Shaping a nanobody against mitochondrial thioredoxin-dependent peroxide reductase

A phenylalanine on a loop of the target offers its ring to a binder, amid other greasy side chains and beside a short stretch of helix. The target is mitochondrial thioredoxin-dependent peroxide reductase, and the binder is a 118-residue nanobody. Every structure here is a computer model, and every outcome is a prediction drawn from those models, with nothing measured.

Target sequence: MAASLGRLLRASVARHVNSFPLGISGAIKPVATRSIFPANIMPMSATQSKLAFSTSSSTYVPAVTQHAPYFKGTAVVNGEFKEISLDDFKGKYLVLFFYPLDFTFVCPTEIIAFSDKANEFHDVNCELVAVSVDSHFSHLAWINTPRKSGGLGHMNIALLSDLNKQISRDYGVLLEGPGLALRGLFIIDPNGVIKHMSMNDLPVGRSVEETLRLVKAFQFVELHGEVCPANWTPDSPTIKPSPKASKEYFEKVNK

Starting nanobody: QVQLVESGGGLVQAGGSLRLSCAASGSISSINFIGWYRQAPGKERELVAAIYLILDTTYYADSVKGRFTISRDNAKNTVYLQMNSLKPEDTAVYYCAAFDRDEAEFYWGQGTQVTVSS

Numbering runs sequentially along each chain, with no antibody scheme. That phenylalanine is target Phe103, and at the start it meets binder Phe33 in CDR1, Tyr52 in CDR2, and Phe99 and Phe106 in CDR3, the CDRs being the nanobody's variable loops. Framework residues Tyr37, Arg45 and Leu47 hydrogen-bond to a second target loop at Lys148 and Ser149. All mutations are in the binder, and each variant is built on and compared with the parent, the best design so far.

The first variant has tyrosine in place of Phe33, alanine in place of Phe99, glutamate in place of Asp102 and aspartate in place of Phe106. The phenylalanines all touch target Phe103, with Phe99 also reaching Ala141, while binder Asp102 has no lasting contact. Predicted binding is sharply reduced, and the model cannot place the binder reliably. Stripping rings from around Phe103 and adding a charge there plausibly costs hydrophobic packing, though no single mutation can be blamed.

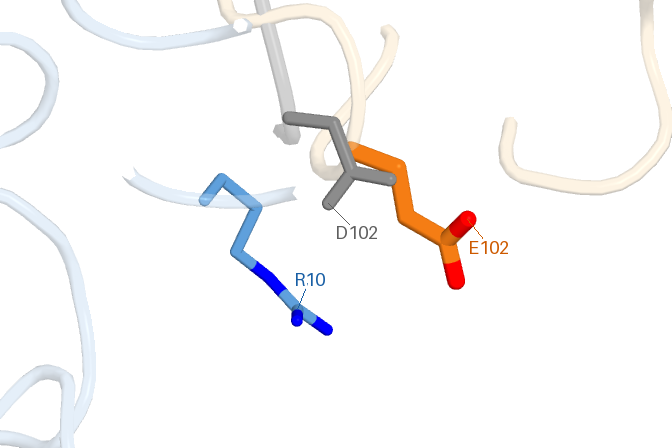
Glutamate in place of binder Asp102, overlaid on the parent's pose near target Arg10, with the old side chain gray, the new one orange and target residues blue. These views use one predicted model apiece and draw its polar contacts as dashes; a bond that most other predictions lack is treated as absent in the text.

Next comes tryptophan in place of Tyr59, a CDR2 residue with no steady hold on the target. Predicted binding is essentially unchanged, and the parent stays. The larger ring reaches target Phe105 and the pose shifts, so a new contact need not bring a net gain.

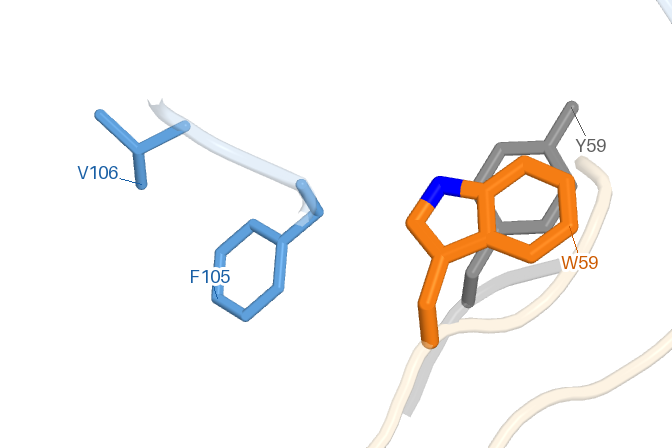
Tryptophan in place of binder Tyr59, with target Phe105 and Val106.

Another variant puts lysine in place of Tyr52, whose ring lies against target Phe103 and Thr104. This is predicted to destabilize the complex severely, and no dependable pose emerges. In this parent, a flexible, charged chain probably cannot replace the ring's broad packing surface.

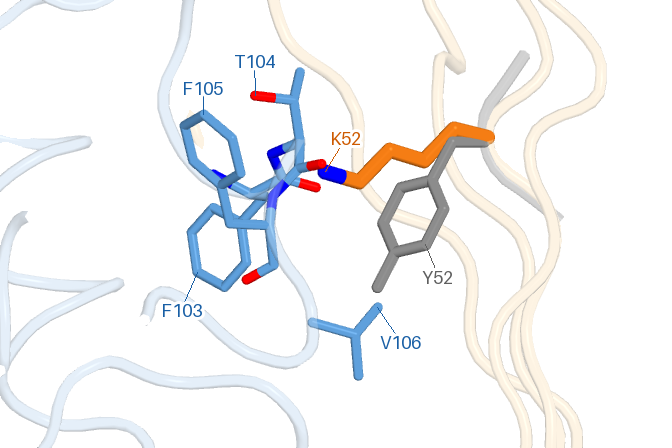
Lysine in place of binder Tyr52, overlaid on the parent's pose beside target residues Phe103 to Val106.

Now consider proline in place of Phe33, tryptophan in place of Tyr52, histidine in place of Leu55 and lysine in place of Phe99. Between them, the old residues cover target Phe103, Thr104 and Ala141. The variant underperforms badly in silico, leaving its placement uncertain. Losing rings around Phe103 is again a plausible cause, but proline could also distort CDR1.

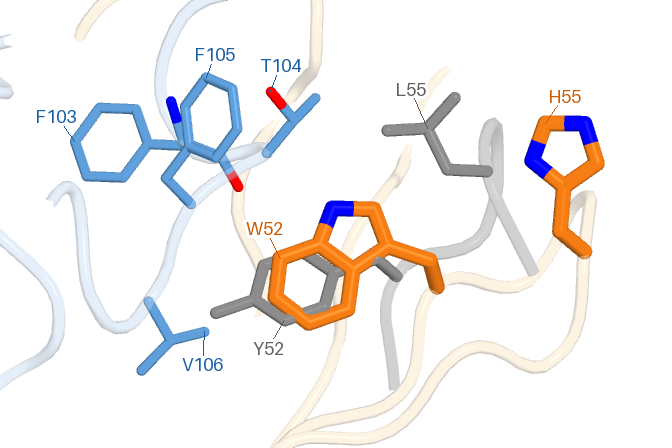
Tryptophan in place of binder Tyr52 and histidine in place of Leu55, overlaid on the parent's pose beside target residues Phe103 to Val106.

The following variant has tyrosine in place of Asn32, lysine in place of Arg101, proline in place of Ala104 and threonine in place of Glu105. Asn32 hydrogen-bonds to the backbone of target Asp102, Arg101 forms a salt bridge with target Asp134, Ala104 rests on target Phe137, and Glu105 has no regular partner. The predicted effect is negative, with no trustworthy pose. Tyrosine may be too long to preserve the hydrogen bond, or proline may bend CDR3; the effects cannot be separated.

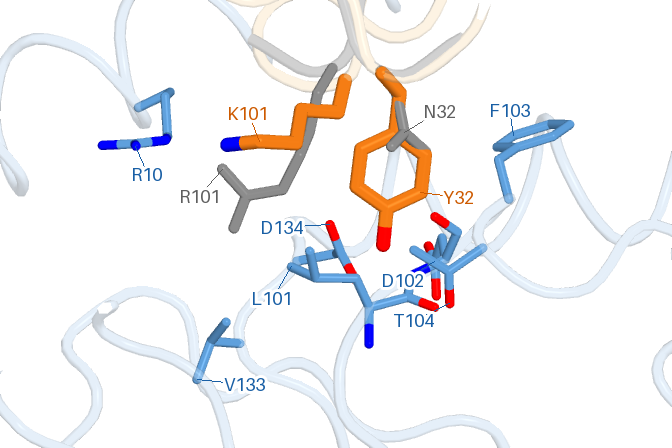
Tyrosine in place of binder Asn32 and lysine in place of Arg101, overlaid on the parent's pose near target Leu101, Asp102, Phe103 and Asp134.

Phenylalanine in place of Tyr59 is then combined with lysine in place of Ala104, isoleucine in place of Glu105 and leucine in place of Phe106. Of the old residues, only Ala104 and Phe106 keep contact, with target Phe137 and Phe103 respectively. By the model, this variant is much less likely to bind, and its pose is unresolved. Lysine may crowd the helix, and leucine may cover Phe103 less well than a ring.

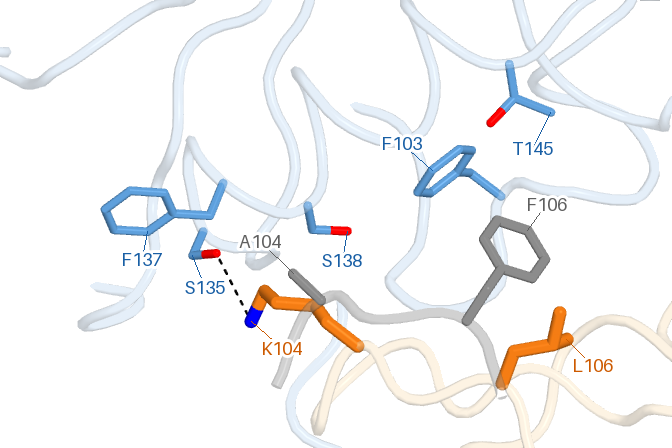
Lysine in place of binder Ala104 and leucine in place of Phe106, with target Phe103, Phe137 and Ser138.

Leucine in place of Tyr59 is tried alone, again replacing a residue without a stable target contact. The predicted effect is strongly negative, and the model settles on no convincing complex. The contacts do not explain this. Since tryptophan is tolerated, an aromatic ring here may help support the binder's own surface.

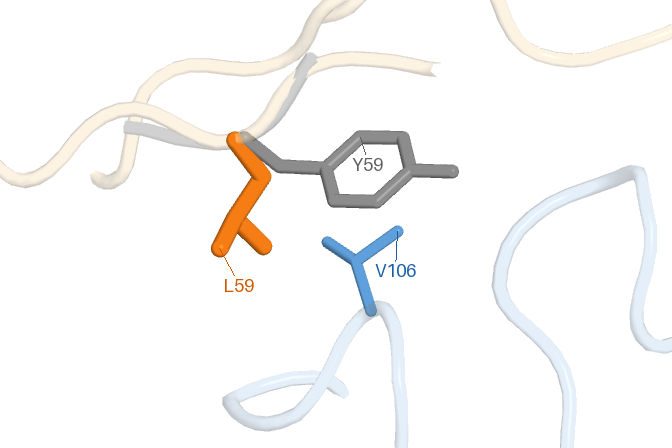
Leucine in place of binder Tyr59, overlaid on the parent's pose near target Val106.

Elsewhere in CDR2, glycine goes in place of Asp56, which makes no persistent contact. The variant performs about as well as the parent in silico and is not kept. Glycine makes no steady contact either, but the pose moves: binder Tyr52 gains a hydrogen bond to the backbone of target Phe103, while Ile54 leaves target Leu101. The gain and loss may roughly cancel.

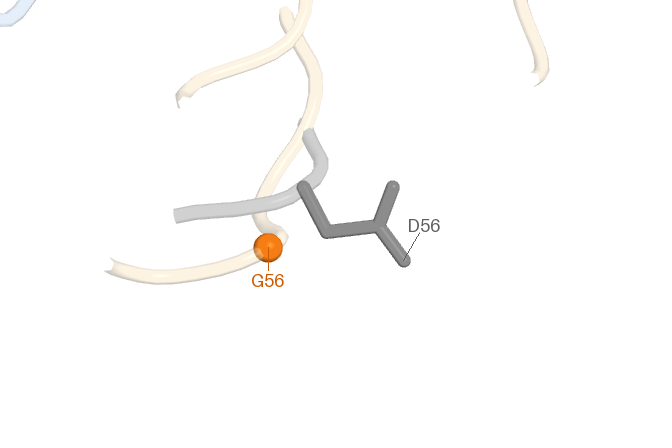
Glycine in place of binder Asp56, with no target residue close enough to be drawn.

One position along, glycine goes in place of Thr57, likewise without a steady partner. Predicted binding is greatly improved, and this variant becomes the parent. The glycine itself stays out of steady contact, but its surroundings rearrange. Binder Ala50, Tyr52 and Tyr59 now lie against target Phe105, and Tyr52 hydrogen-bonds to its backbone. Asn32 adds packing on target Leu101, and Leu55 trades target Thr104 for Leu101 and Leu180. Glycine allows backbone angles that branched threonine resists, which probably lets CDR2 settle around Phe105.

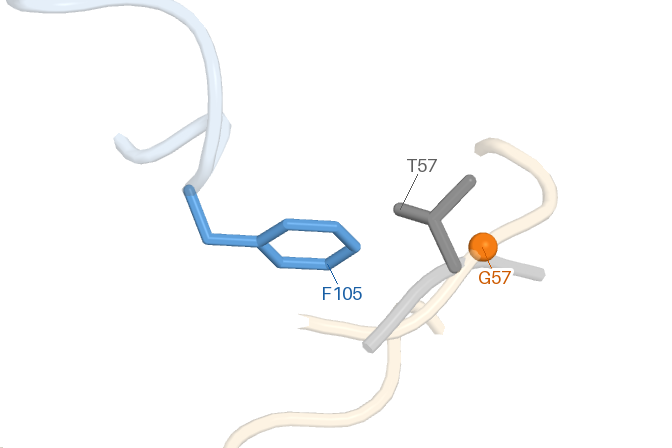
Glycine in place of binder Thr57, with target Phe105.

On this new parent, leucine goes in place of Ala104, the CDR3 residue touching target Phe137. The mutation is predicted to destabilize the complex greatly, and no clear pose survives. Both side chains are hydrophobic, so size is the likely problem: there seems to be little room against the helix.

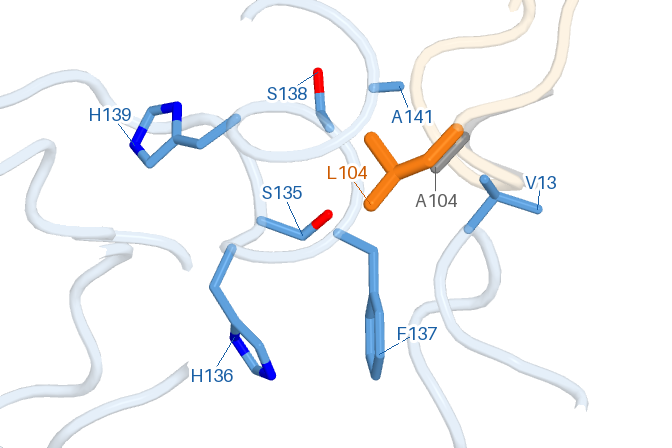
Leucine in place of binder Ala104, overlaid on the parent's pose near target Phe137, Ser138 and Ala141.

The next variant carries lysine in place of Asn32, isoleucine in place of Leu55, serine in place of Gly57 and proline in place of Ala104. Asn32 holds target Leu101 and the Asp102 backbone, Leu55 touches Leu101 and Leu180, Gly57 has no fixed partner, and Ala104 meets Phe137. It underperforms heavily in silico and cannot be positioned with confidence. Serine may take back the freedom glycine gave, although any of the other mutations could contribute.

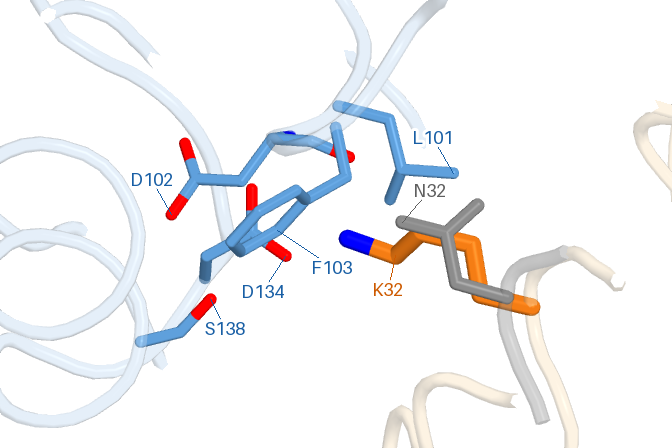
Lysine in place of binder Asn32, overlaid on the parent's pose near target Leu101, Asp102 and Phe103.

Another combination is methionine in place of Ile54, valine in place of Leu55, glutamate in place of Asp102 and leucine in place of Ala104. Ile54 and Leu55 share target Leu101, Leu55 also reaches Leu180, Ala104 sits on Phe137, and binder Asp102 remains unengaged. Predicted binding is much reduced, without a reliable pose. Leucine at position 104 is harmful alone and could account for this, so little is learned about the rest.

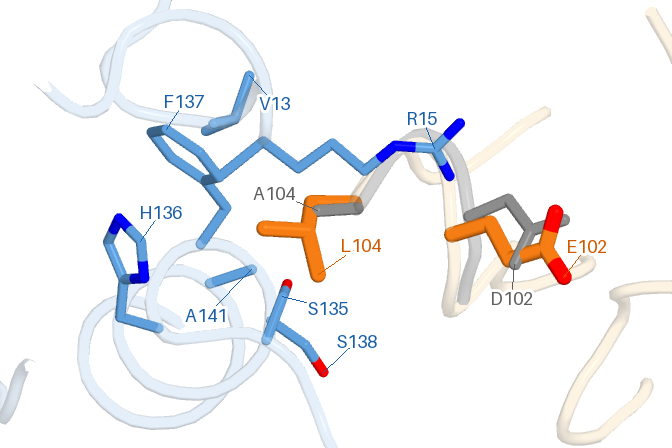
Leucine in place of binder Ala104 and glutamate in place of Asp102, overlaid on the parent's pose near target Arg15, Phe137 and Ser138.

Then come lysine in place of Tyr52, glycine in place of Asp56, tryptophan in place of Tyr59 and lysine in place of Arg101. Tyr52 touches target Thr104 and Phe105 and bonds to the latter's backbone, Tyr59 also touches Phe105, and Asp56 has no steady contact. Arg101 lies against target Leu101 and pairs with Asp134. The variant outperforms the parent in silico, and all four mutations are carried forward.

Lys52 and Trp59 both pack against target Phe105, while Gly56 stays unengaged. Binder Lys101 only grazes target Ser138, so the salt bridge is gone, and Leu55 leaves Leu180 and picks up Pro100 and Thr104. Lysine at position 52, so damaging earlier, may fit now because the rearranged CDR2 lays its hydrocarbon stem along Phe105. No one mutation can take the credit, but the background evidently matters.

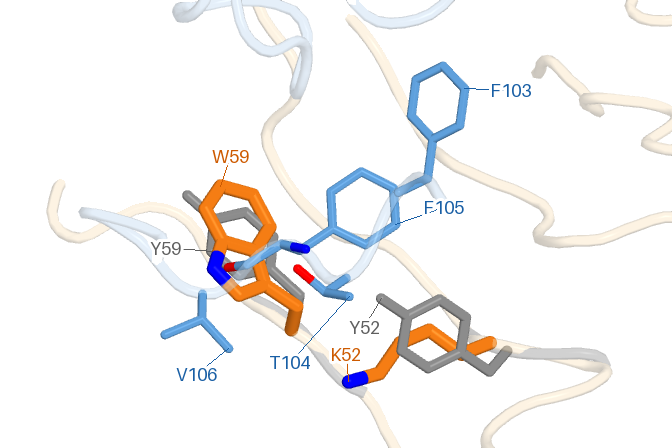
Lysine in place of binder Tyr52 and tryptophan in place of Tyr59, with target residues Phe103 to Val106.

A further variant has threonine in place of Lys52, methionine in place of Ile54, methionine in place of Trp59 and tryptophan in place of Ala104. Lys52 and Trp59 contact target Phe105, Ile54 contacts Leu101, and Ala104 contacts Phe137 and Ser138. The model finds it far less likely to bind and gives no secure pose. Bulk at position 104 and loss of the ring at 59 both echo earlier setbacks, though neither is isolated here.

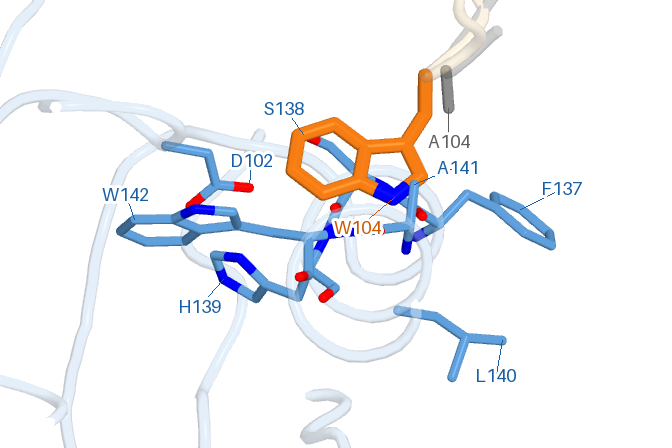
Tryptophan in place of binder Ala104, overlaid on the parent's pose near target Phe137, Ser138 and Ala141.

The best design therefore carries Lys52, Gly56, Gly57, Trp59 and Lys101. Its predicted binding is greatly improved over the start, and its interface is modelled with confidence.

Final nanobody: QVQLVESGGGLVQAGGSLRLSCAASGSISSINFIGWYRQAPGKERELVAAIKLILGGTWYADSVKGRFTISRDNAKNTVYLQMNSLKPEDTAVYYCAAFDKDEAEFYWGQGTQVTVSS

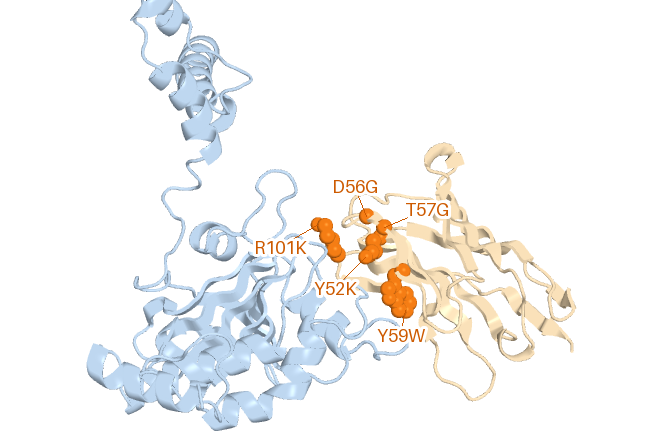
The whole final complex, with the target pale blue, the binder pale orange and side chains that differ from the start as orange spheres.

The predictions favor a binder that encloses both phenylalanines of the target loop. Target Phe103 takes aromatic rings from binder Phe33, Phe99 and Phe106, although these are only ever changed in combination. Target Phe105 takes packing from Phe33, Leu47, Ala50, Lys52 and Trp59, apparently helped by glycine at binder position 57. Aliphatic Ile54 and Leu55 cover target Leu101, while binder Asn32 and the framework supply hydrogen bonds to target Asp102, Lys148 and Ser149. The salt bridge to target Asp134 appears dispensable in the final setting.

The predictions argue against enlarging binder Ala104 opposite target Phe137, giving up the aromatic ring at position 59, or thinning the rings around target Phe103. They also disfavor lysine at binder position 52 in the original CDR2, supporting it only alongside the other changes in the final design.